# Designing a minibinder against an alphaproteobacterial 3'-5' exonuclease

The target was a 3'-5' exonuclease from Alphaproteobacteria, and the binder was a 94-residue minibinder.

Target sequence: MLEKTTSVTPRLVADHCKKLTKDEINSLPIRRWEGPIHLVRDDNQVALAVDRLKNETLLGFDTETKPVFRKGISHLPSLLQLAGEELVYLFQLNRLTHFAPLQELMEDHHVAKVGVGIAQDMDQLRAIFSFNPVQCHDLGDMARAMGIESHGLRTMAARFFNFRISKRAQCSNWDSPVLKPFQITYAATDAWISREIFLAMRGEGSRAFDKLAI

Starting binder sequence: MKEDYKEIIKELKKYVKELDLDEKQREVFMEILDLMLDFLKDTDEPDLKKMFKAHFKNSLDDFDIDEQKEYRALFKRILKKLNELLKEEEERER

This is the structural model for those sequences.
């Protein structure tokens, strides 16, 4: 089998336990997801997207929410990102009304969902559509259990892979009906790297960790 | 009130153009201000200072460490101008 051309090589376990300084991270090159991205904006696309995603055993997971710059306002996520092995799906939640296929995916015990802060993200998604999440694993909690000092998405990416990922789009307007290319790349990258971090942690040899894949 | 905030951001863009910035520095702050204008399309009465600070922080983290000190100095100057423009608008409204 051909190896993925965008694969990352994790470093030794001992190196991964110690936290990088902010200056060390900022000296690293920026990388991003360079594979296919499918933006799902219409209800008629959701079932096909989920049919593809249900074949995955592991999905990188993230959401994007319009930042709050006004008193007394809160927002629900407007974007859901699910990264498979070779492509990333982005679901513009504020343009969709038919969530049954996504409910099936979130409730599918054969499909693991991994991300940082995933429980809170799932709680926010449940305000949009009904589901009982299963096989959800928090990368930060996993890092803590392994004695790794870095628990955030960007710090773990830097620690495991010797690159950093851009924060540029983080505070952009995610409620915009037409997302700009830099927003699409940013969102896809966050989900992609969540999946890669999980794989890097599993590749460091925990038998308990291997059972999560089953 | 959206129009007042829009005018404040436009004045800040003029101020940025008058600063002695290199091309990259100008592009960074102009992009931040354009992102703030994009928010005004669907956000009433935003905290412009909070918005400017958040976008700058994220942009700063994308730069090499040896560039960050200079960008922080520029940010402080532009933020000071934003504070002046906000105060002037507040005084006109009273």
């Amino acid at each position: 089998m051909l190896e993925k051309t965008t694969s990352v090589t994790p470093r030794l376990v001992a190196d991964h336990c110690k936290k990088l300084t902010k200056d060390e991270i900022n000296s690293l090159p920026i990388r991003r997801w360079e594979g296919p991205i499918h933006l799902v904006r219409d209800d008629n696309q959701v079932a096909l997207a989920v049919d593809r995603l249900k074949n995955e055993t592991l999905l990188g997971f993230d959401t994007e929410t319009k930042p709050v710059f006004r008193k007394g306002i809160s927002h629900l996520p407007s974007l859901l990102q699910l990264a498979g092995e070779e492509l990333v799906y982005l679901f513009q939640l504020n343009r969709l009304t038919h969530f049954a296929p996504l409910q099936e995916l979130m409730e599918d015990h054969h499909v693991a969902k991994v991300g940082v802060g995933i429980a809170q993200d799932m709680d926010q998604l449940r305000a949009i559509f009904s589901f009982n999440p299963v096989q959800c694993h928090d990368l930060g909690d996993m890092a803590r259990a392994m004695g790794i000092e870095s628990h955030g998405l960007r710090t773990m990416a830097a620690r495991f892979f010797n690159f950093r990922i851009s924060k540029r789009a983080q505070c952009s307007n995610w409620d915009s009906p037409v997302l700009k290319p830099f927003q699409i790349t940013y969102a896809a990258t966050d989900a992609w790297i969540s999946r890669e971090i999980f794989l890097a942690m599993r590749g460091e040899g925990s038998r308990a960790f291997d059972k999560l894949a089953i | 009130m959206k129009e007042d905030y829009k005018e404040i951001i436009k004045e800040l863009k003029k101020y940025v153009k008058e600063l002695d910035l290199d091309e990259k520095q100008r592009e960074v702050f102009m992009e931040i201000l354009d992102l703030m204008l994009d928010f005004l399309k669907d956000t009433d009465e935003p905290d412009l200072k909070k918005m400017f600070k958040a976008h700058f922080k994220n942009s700063l983290d994308d730069f090499d460490i040896d560039e960050q000190k200079e960008y922080r100095a520029l940010f402080k100057r532009i933020l000071k101008k934003l504070n002046e423009l906000l105060k002037e608008e507040e005084e006109r409204e009273r």

All complexes described here were modelled and all effects on binding were computed from those models; none has been tested by experiment.

## Helix 3

Trial 1 combined H55L + D61R, both on helix 3 of the binder. The pair was predicted to bind far more weakly than the starting design, which therefore remained the baseline. In that design, the His55 side chain hydrogen-bonded to the backbone of the target's Cys171 and packed against the same residue. Asp61 formed salt bridges with the target's Lys22 and Lys167, packed on Lys167, and made a backbone hydrogen bond to Arg164. The double mutant gave no dependable placement on the target, so its new contacts could not be read. A likely contributor was charge: D61R put a positive side chain where a negative one had faced two lysines. The share of H55L in the loss could not be separated.

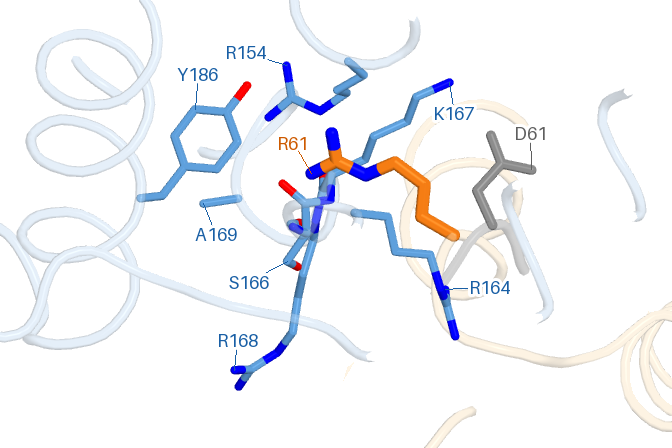
Trial 1, D61R laid onto the earlier design's pose, with the old side chain in gray, the new one in orange and target residues including Arg164, Lys167 and Arg168 in blue. Each close-up shows one of several predicted models, with close polar atoms joined by dashes; the description keeps to bonds found in a majority of the models.

## Helix 2 and the loop that follows it

Trial 2 combined F39A, on helix 2, with D44W, in the loop after it. Computed binding went down by a large margin, and the baseline was unchanged. Phe39 had packed across the target's Lys66, Pro67, Phe69, Ser172 and Asn173, while Asp44 had made a backbone hydrogen bond to Arg70. The model of the variant was too uncertain to show what replaced these contacts. Alanine is much smaller than phenylalanine and has no ring, so lost packing at position 39 probably mattered, although the bulky tryptophan at position 44 may also have contributed.

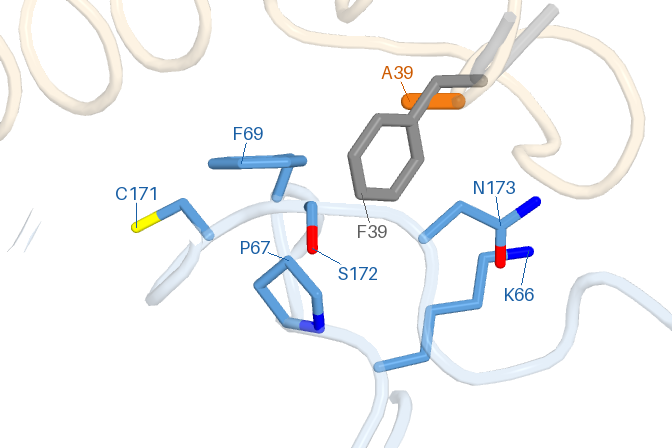
Trial 2, F39A, shown with the target's Lys66, Pro67, Phe69, Cys171, Ser172 and Asn173.

Trial 3 made a single mutation, D38S, on helix 2. It was computed to be strongly unfavorable, and the baseline was kept. In the starting model, Asp38 only grazed the target's Asn173 and Lys180, and the serine variant had no reliable pose to compare with it. The slight contact does not by itself account for so large a predicted loss. One plausible reason is electrostatic: serine is neutral, so the mutation removed a negative charge from the neighborhood of a target lysine.

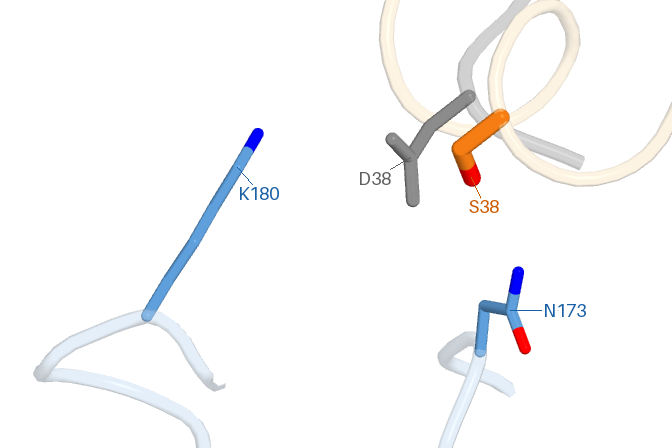
Trial 3, D38S, shown with the target's Asn173 and Lys180.

## Helix 3 and the start of helix 4

Trial 4 made the single mutation S59Y, on helix 3. It was predicted to bind far more tightly than the starting design and became the new baseline. Ser59 had held no steady contact with the target, whereas Tyr59 packed on the target's Arg168. Nearby, the binder's Phe63 gained a backbone hydrogen bond to Arg164. The gain probably reflected the extra surface of tyrosine, whose large aromatic side chain can pack against the long side chain of an arginine where serine is too small to do so.

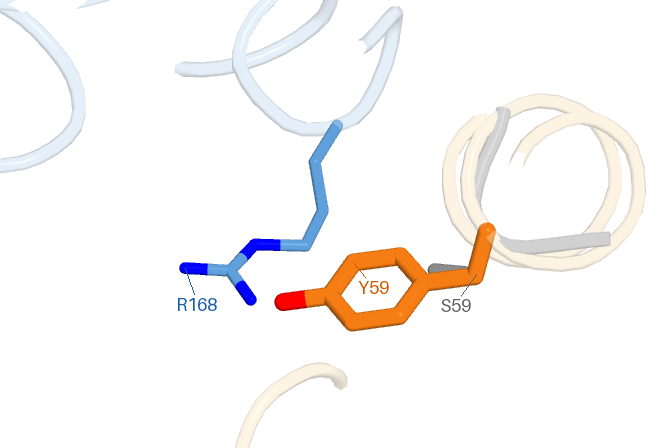
Trial 4, S59Y, shown with the target's Arg168.

Trial 5 joined D61G, on helix 3, to I65V, on helix 4. Predicted affinity was about the same as that of the baseline, so neither mutation was carried forward. Gly61 lost the salt bridges with the target's Lys22 and Lys167 and the packing on Lys167, but kept the backbone hydrogen bond to Arg164. Val65 still packed on Asp23 and also reached Asn26. Elsewhere, the binder's Ala54 no longer packed on Cys171. The retained backbone bond may have helped to limit the cost of losing the acid. Set beside trial 1, the result suggests that a missing charge at position 61 was easier to tolerate than a reversed one, though both trials included a second mutation.

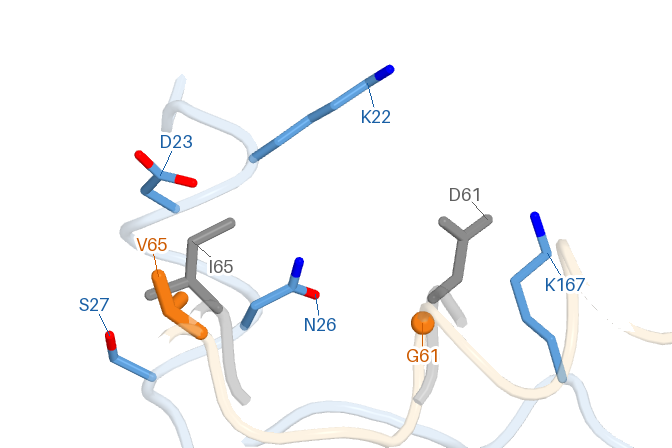
Trial 5, D61G + I65V, shown with the target's Lys22, Asp23, Asn26, Ser27 and Lys167.

## The loop after helix 2, with helices 3 and 4

Trial 6 brought together T43E in the loop after helix 2, H55I on helix 3 and I65L on helix 4. The combination was expected to enhance affinity, by a clear margin, and it replaced the baseline. Thr43 had hydrogen-bonded to the target's Lys66; Glu43 formed a salt bridge with that lysine. Ile55 gave up the hydrogen bond to the backbone of Cys171 but still packed on the residue, and Leu65 packed on both Asp23 and Asn26. There were costs too: the binder's Asp42 and Asp44 lost their backbone hydrogen bonds to Lys66 and Arg70, and Ala54 lost its packing on Cys171. The new opposite-charge pair at Lys66 is a reasonable partial explanation, but the three mutations were not tested separately.

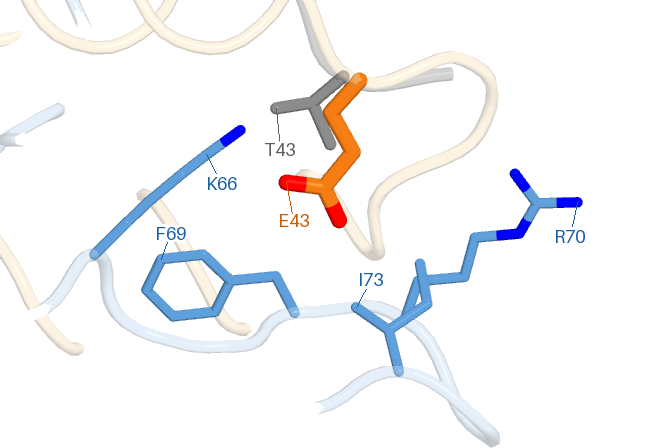
Trial 6, T43E, shown with the target's Lys66, Phe69, Arg70 and Ile73.

## Positions facing Arg168 and Cys171

Trial 7 combined E31D on helix 2 with I55M and Y59I on helix 3. A large predicted loss followed, and the baseline stood. Two of the sites changed little in their contacts: Asp31 kept the salt bridge with the target's Arg168, and Met55 still packed on Cys171. At position 59, however, isoleucine made only slight contact with Arg168, where tyrosine had packed well. Salt bridges from the binder's Asp38 to Lys180 and from Asp64 to Arg164 also disappeared, while Leu35 gained packing on Ser172. The smaller, non-aromatic side chain at position 59 was the most visible local weakness, but the trial does not isolate it as the cause.

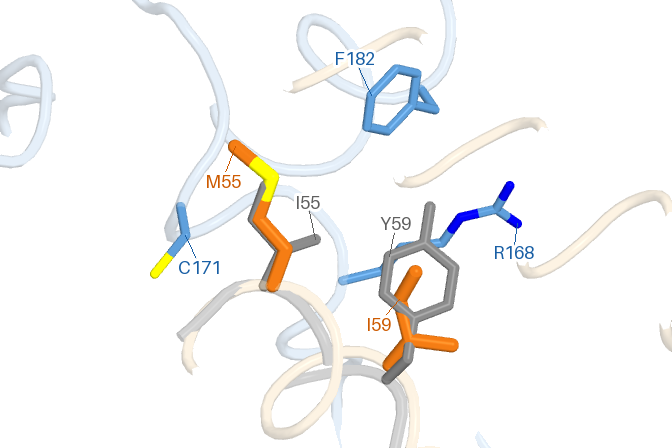
Trial 7, Y59I + I55M, shown with the target's Arg168, Cys171 and Phe182.

## The loop between helices 2 and 3

Trial 8 paired E45G with P46L, two neighboring loop mutations. The pair was computed to be favorable, a plain improvement, and became the baseline. Glu45 had scarcely met the target's Arg70, and Gly45 made only marginal contact with Phe69 and Arg70. The clearer change was at position 46, where proline had brushed against Phe69 and leucine packed on it. The binder's Glu43 also began to pack on Lys66, while Glu31 lost its salt bridge with Arg168. Added hydrophobic contact between Leu46 and Phe69 probably helped, although the contribution of glycine remains unknown.

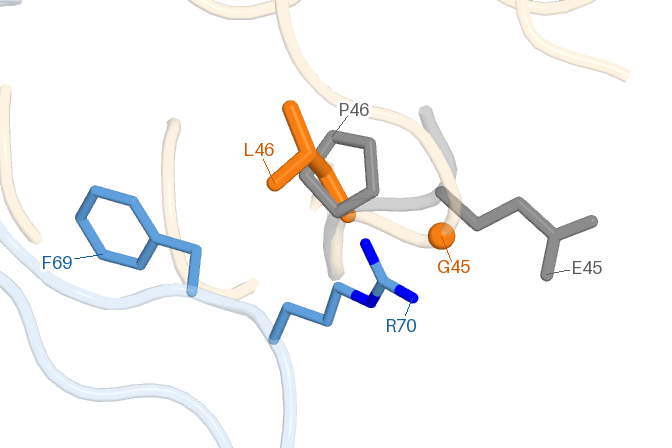
Trial 8, P46L + E45G, shown with the target's Phe69 and Arg70.

Trial 9 combined E43D in the same loop with N58H on helix 3. It was predicted to bind more weakly, and the baseline was retained. Asp43 exchanged the salt bridge and packing on the target's Lys66 for a salt bridge with Arg70. His58 kept Asn58's packing on Lys167 and extended it to Gln170 and Cys171. The binder's Glu31 regained its salt bridge with Arg168, but Asp61 lost its backbone hydrogen bond to Arg164, and Leu65 no longer packed on Asn26. Aspartate has the same charge as glutamate but a shorter side chain, which may explain the lost hold on Lys66. Whether that drove the overall decline is uncertain.

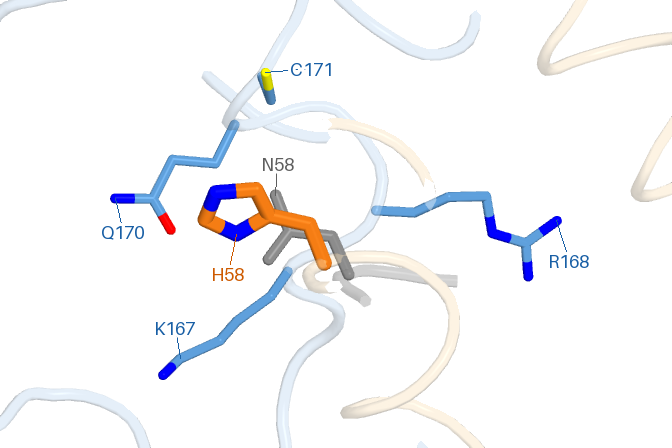
Trial 9, N58H, shown with the target's Lys167, Arg168, Gln170 and Cys171.

## Helix 2 and its link to helix 3

Trial 10 tested L40A alone, on helix 2. Computed binding went down, and the mutation was not kept. Neither Leu40 nor Ala40 had a steady contact with the target, so the interface offers no direct explanation. Leucine is larger and more hydrophobic than alanine, and its loss may have weakened packing within the binder itself, but this remains a conjecture.

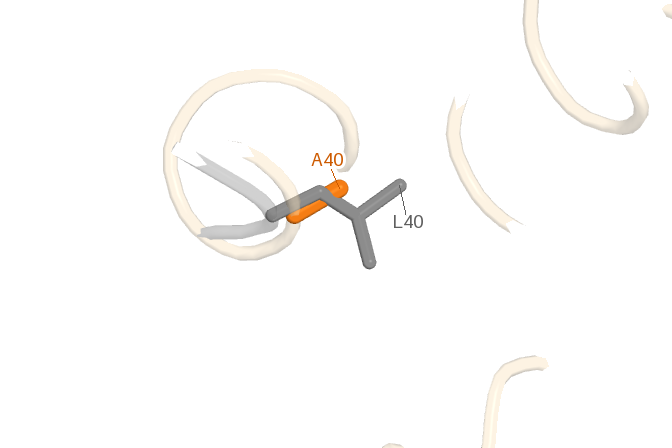
Trial 10, L40A, with no target residue close enough to be drawn.

Trial 11 joined F39S on helix 2 to Y59Q on helix 3. The double mutant was expected to reduce affinity greatly, and the baseline did not change. Phe39 had packed on the target's Lys66, Pro67, Phe69, Cys171, Ser172 and Asn173; Ser39 retained none of that packing and made only a backbone hydrogen bond to Lys66. Gln59 still packed on Arg168. The binder's Glu43 and Ile55 lost their packing on Lys66 and Cys171, respectively, while Glu31 regained its salt bridge with Arg168. Replacing a large aromatic side chain with a small polar one is the likelier source of the loss, though the glutamine cannot be excluded.

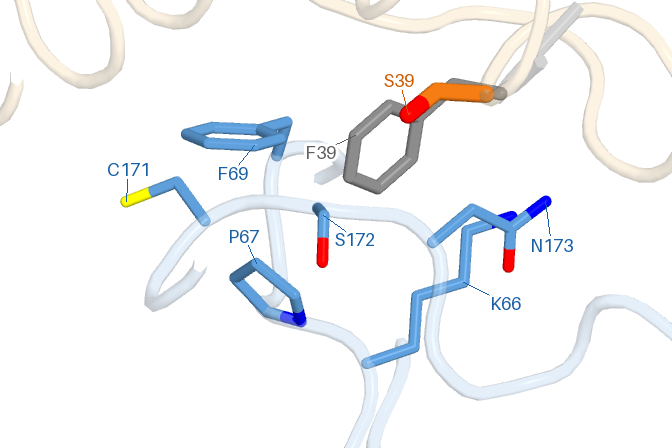
Trial 11, F39S, shown with the target's Lys66, Pro67, Phe69, Cys171, Ser172 and Asn173.

Trial 12 made the single mutation L35N, on helix 2. It left predicted affinity essentially unchanged, and the baseline was kept. Leu35 had packed on the target's Lys180 and Phe182. Asn35 gave up both contacts, but its side chain hydrogen-bonded to the backbone of Cys171 and packed on Ser172. The polar contacts may have offset the lost hydrophobic ones.

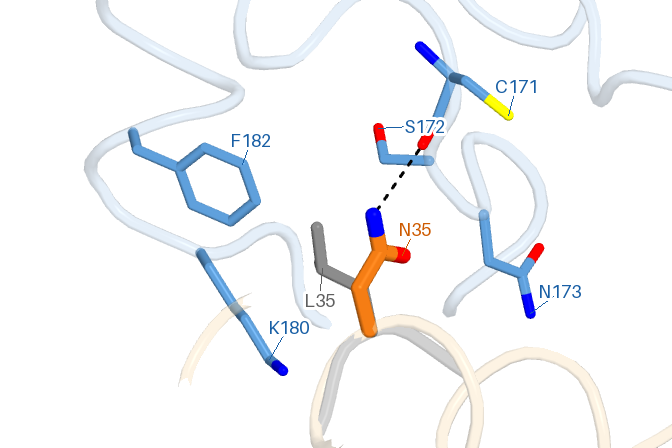
Trial 12, L35N, shown with the target's Cys171, Ser172, Asn173, Lys180 and Phe182.

## Helix 1 and the Phe39 site

Trial 13 tested K10N, on helix 1. There was no meaningful change in computed binding, and the mutation was not adopted. Neither the lysine nor the asparagine made steady contact with the target, which is consistent with the flat result.

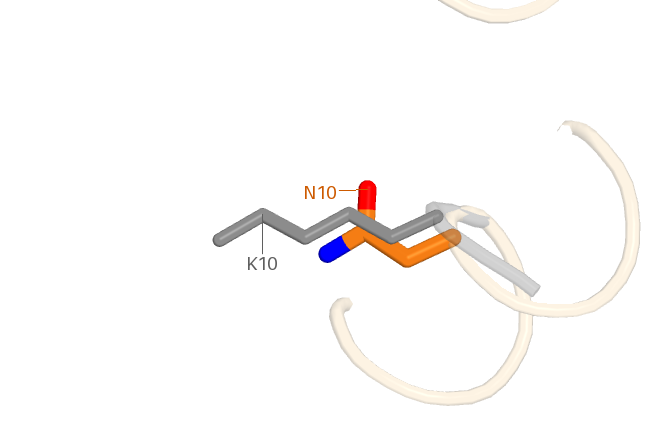
Trial 13, K10N, with no target residue close enough to be drawn.

Trial 14 returned to helix 2 with F39H alone. Predicted binding was on a par with the baseline, which stayed in place. His39 still packed on the target's Lys66, Pro67, Phe69 and Asn173, and its side chain gained a hydrogen bond to the backbone of Cys171. Packing on Cys171 and Ser172 was lost, as were the contacts of the binder's Glu43 with Lys66 and Ile55 with Cys171. Histidine is also aromatic, and may therefore have preserved enough of phenylalanine's role.

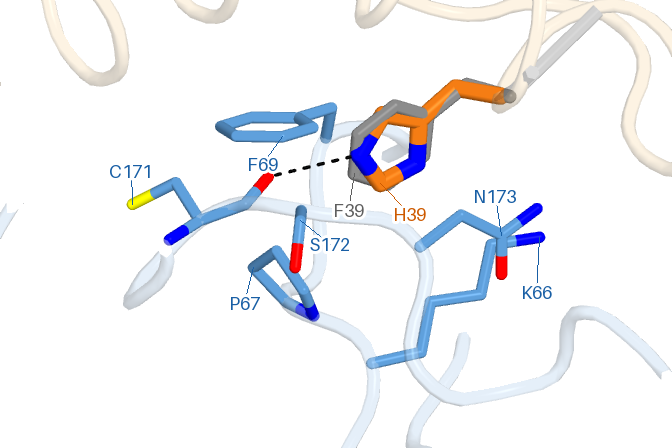
Trial 14, F39H, shown with the target's Lys66, Pro67, Phe69, Cys171, Ser172 and Asn173.

Trial 15 combined K6I on helix 1, F39H on helix 2 and D44E in the following loop. The triple mutant was predicted to bind about as well as the baseline, and none of its changes was carried forward. Residue 6 had no steady target contact before or after mutation. His39 made the same contacts as in trial 14, and Glu44 gained a backbone hydrogen bond to the target's Arg70, where Asp44 had made only slight contact. Glu43, Ile55 and Leu65 lost packing on Lys66, Cys171 and Asn26, respectively. These small gains and losses may have balanced, but their separate effects are unknown.

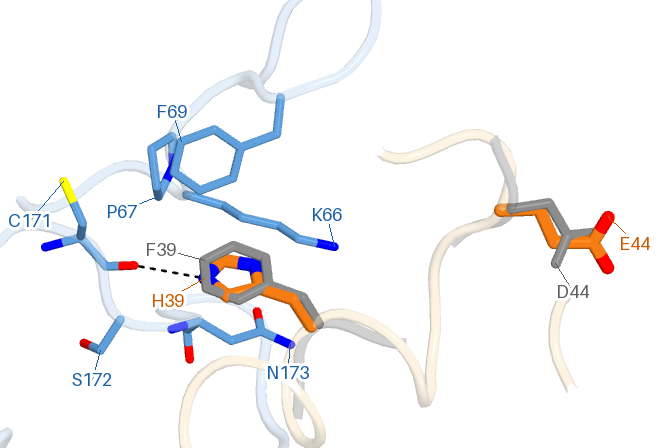
Trial 15, F39H + D44E, shown with the target's Lys66, Pro67, Phe69, Cys171, Ser172 and Asn173.

## The final complex

The best design overall was the one from trial 8, carrying T43E + E45G + P46L + H55I + S59Y + I65L relative to the start. It was predicted to bind far more tightly than the starting design.

Final binder sequence: MKEDYKEIIKELKKYVKELDLDEKQREVFMEILDLMLDFLKDEDGLDLKKMFKAIFKNYLDDFDLDEQKEYRALFKRILKKLNELLKEEEERER

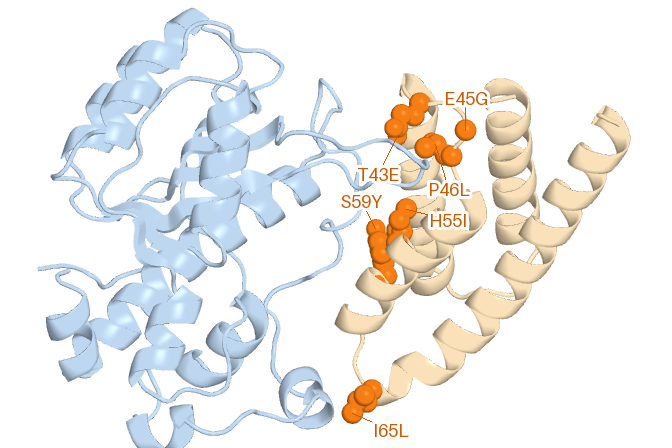
The whole final complex, with the target in pale blue, the binder in pale orange and the side chains that differ from the start as orange spheres.

## What this target wants from a binder

The predictions favor an aromatic side chain at position 39, set against the target's Lys66, Pro67, Phe69 and Asn173. Phenylalanine and histidine performed alike, whereas alanine and serine appeared in variants with large predicted losses, each alongside another mutation. Tyrosine is favored at position 59, where it packs on Arg168. Its gain over serine was isolated; the poor results with isoleucine and glutamine were not.

The target's basic residues call for well-placed acids. Asp38, near Lys180, was the clearest case, since serine alone was computed to be strongly unfavorable. Glutamate at position 43 suits Lys66, and the shorter aspartate looked less suitable, though neither was tested alone. At position 61, aspartate or glycine seemed acceptable, while arginine, facing Lys22 and Lys167, is best avoided.

Hydrophobic side chains are favored at position 46, against Phe69, and position 55, against Cys171, with the caution that both gains came from combined mutations. Position 65 accepted isoleucine, valine or leucine, and position 35 accepted leucine or asparagine. Leu40 is worth keeping despite its lack of target contact, while Lys10 appeared free to change.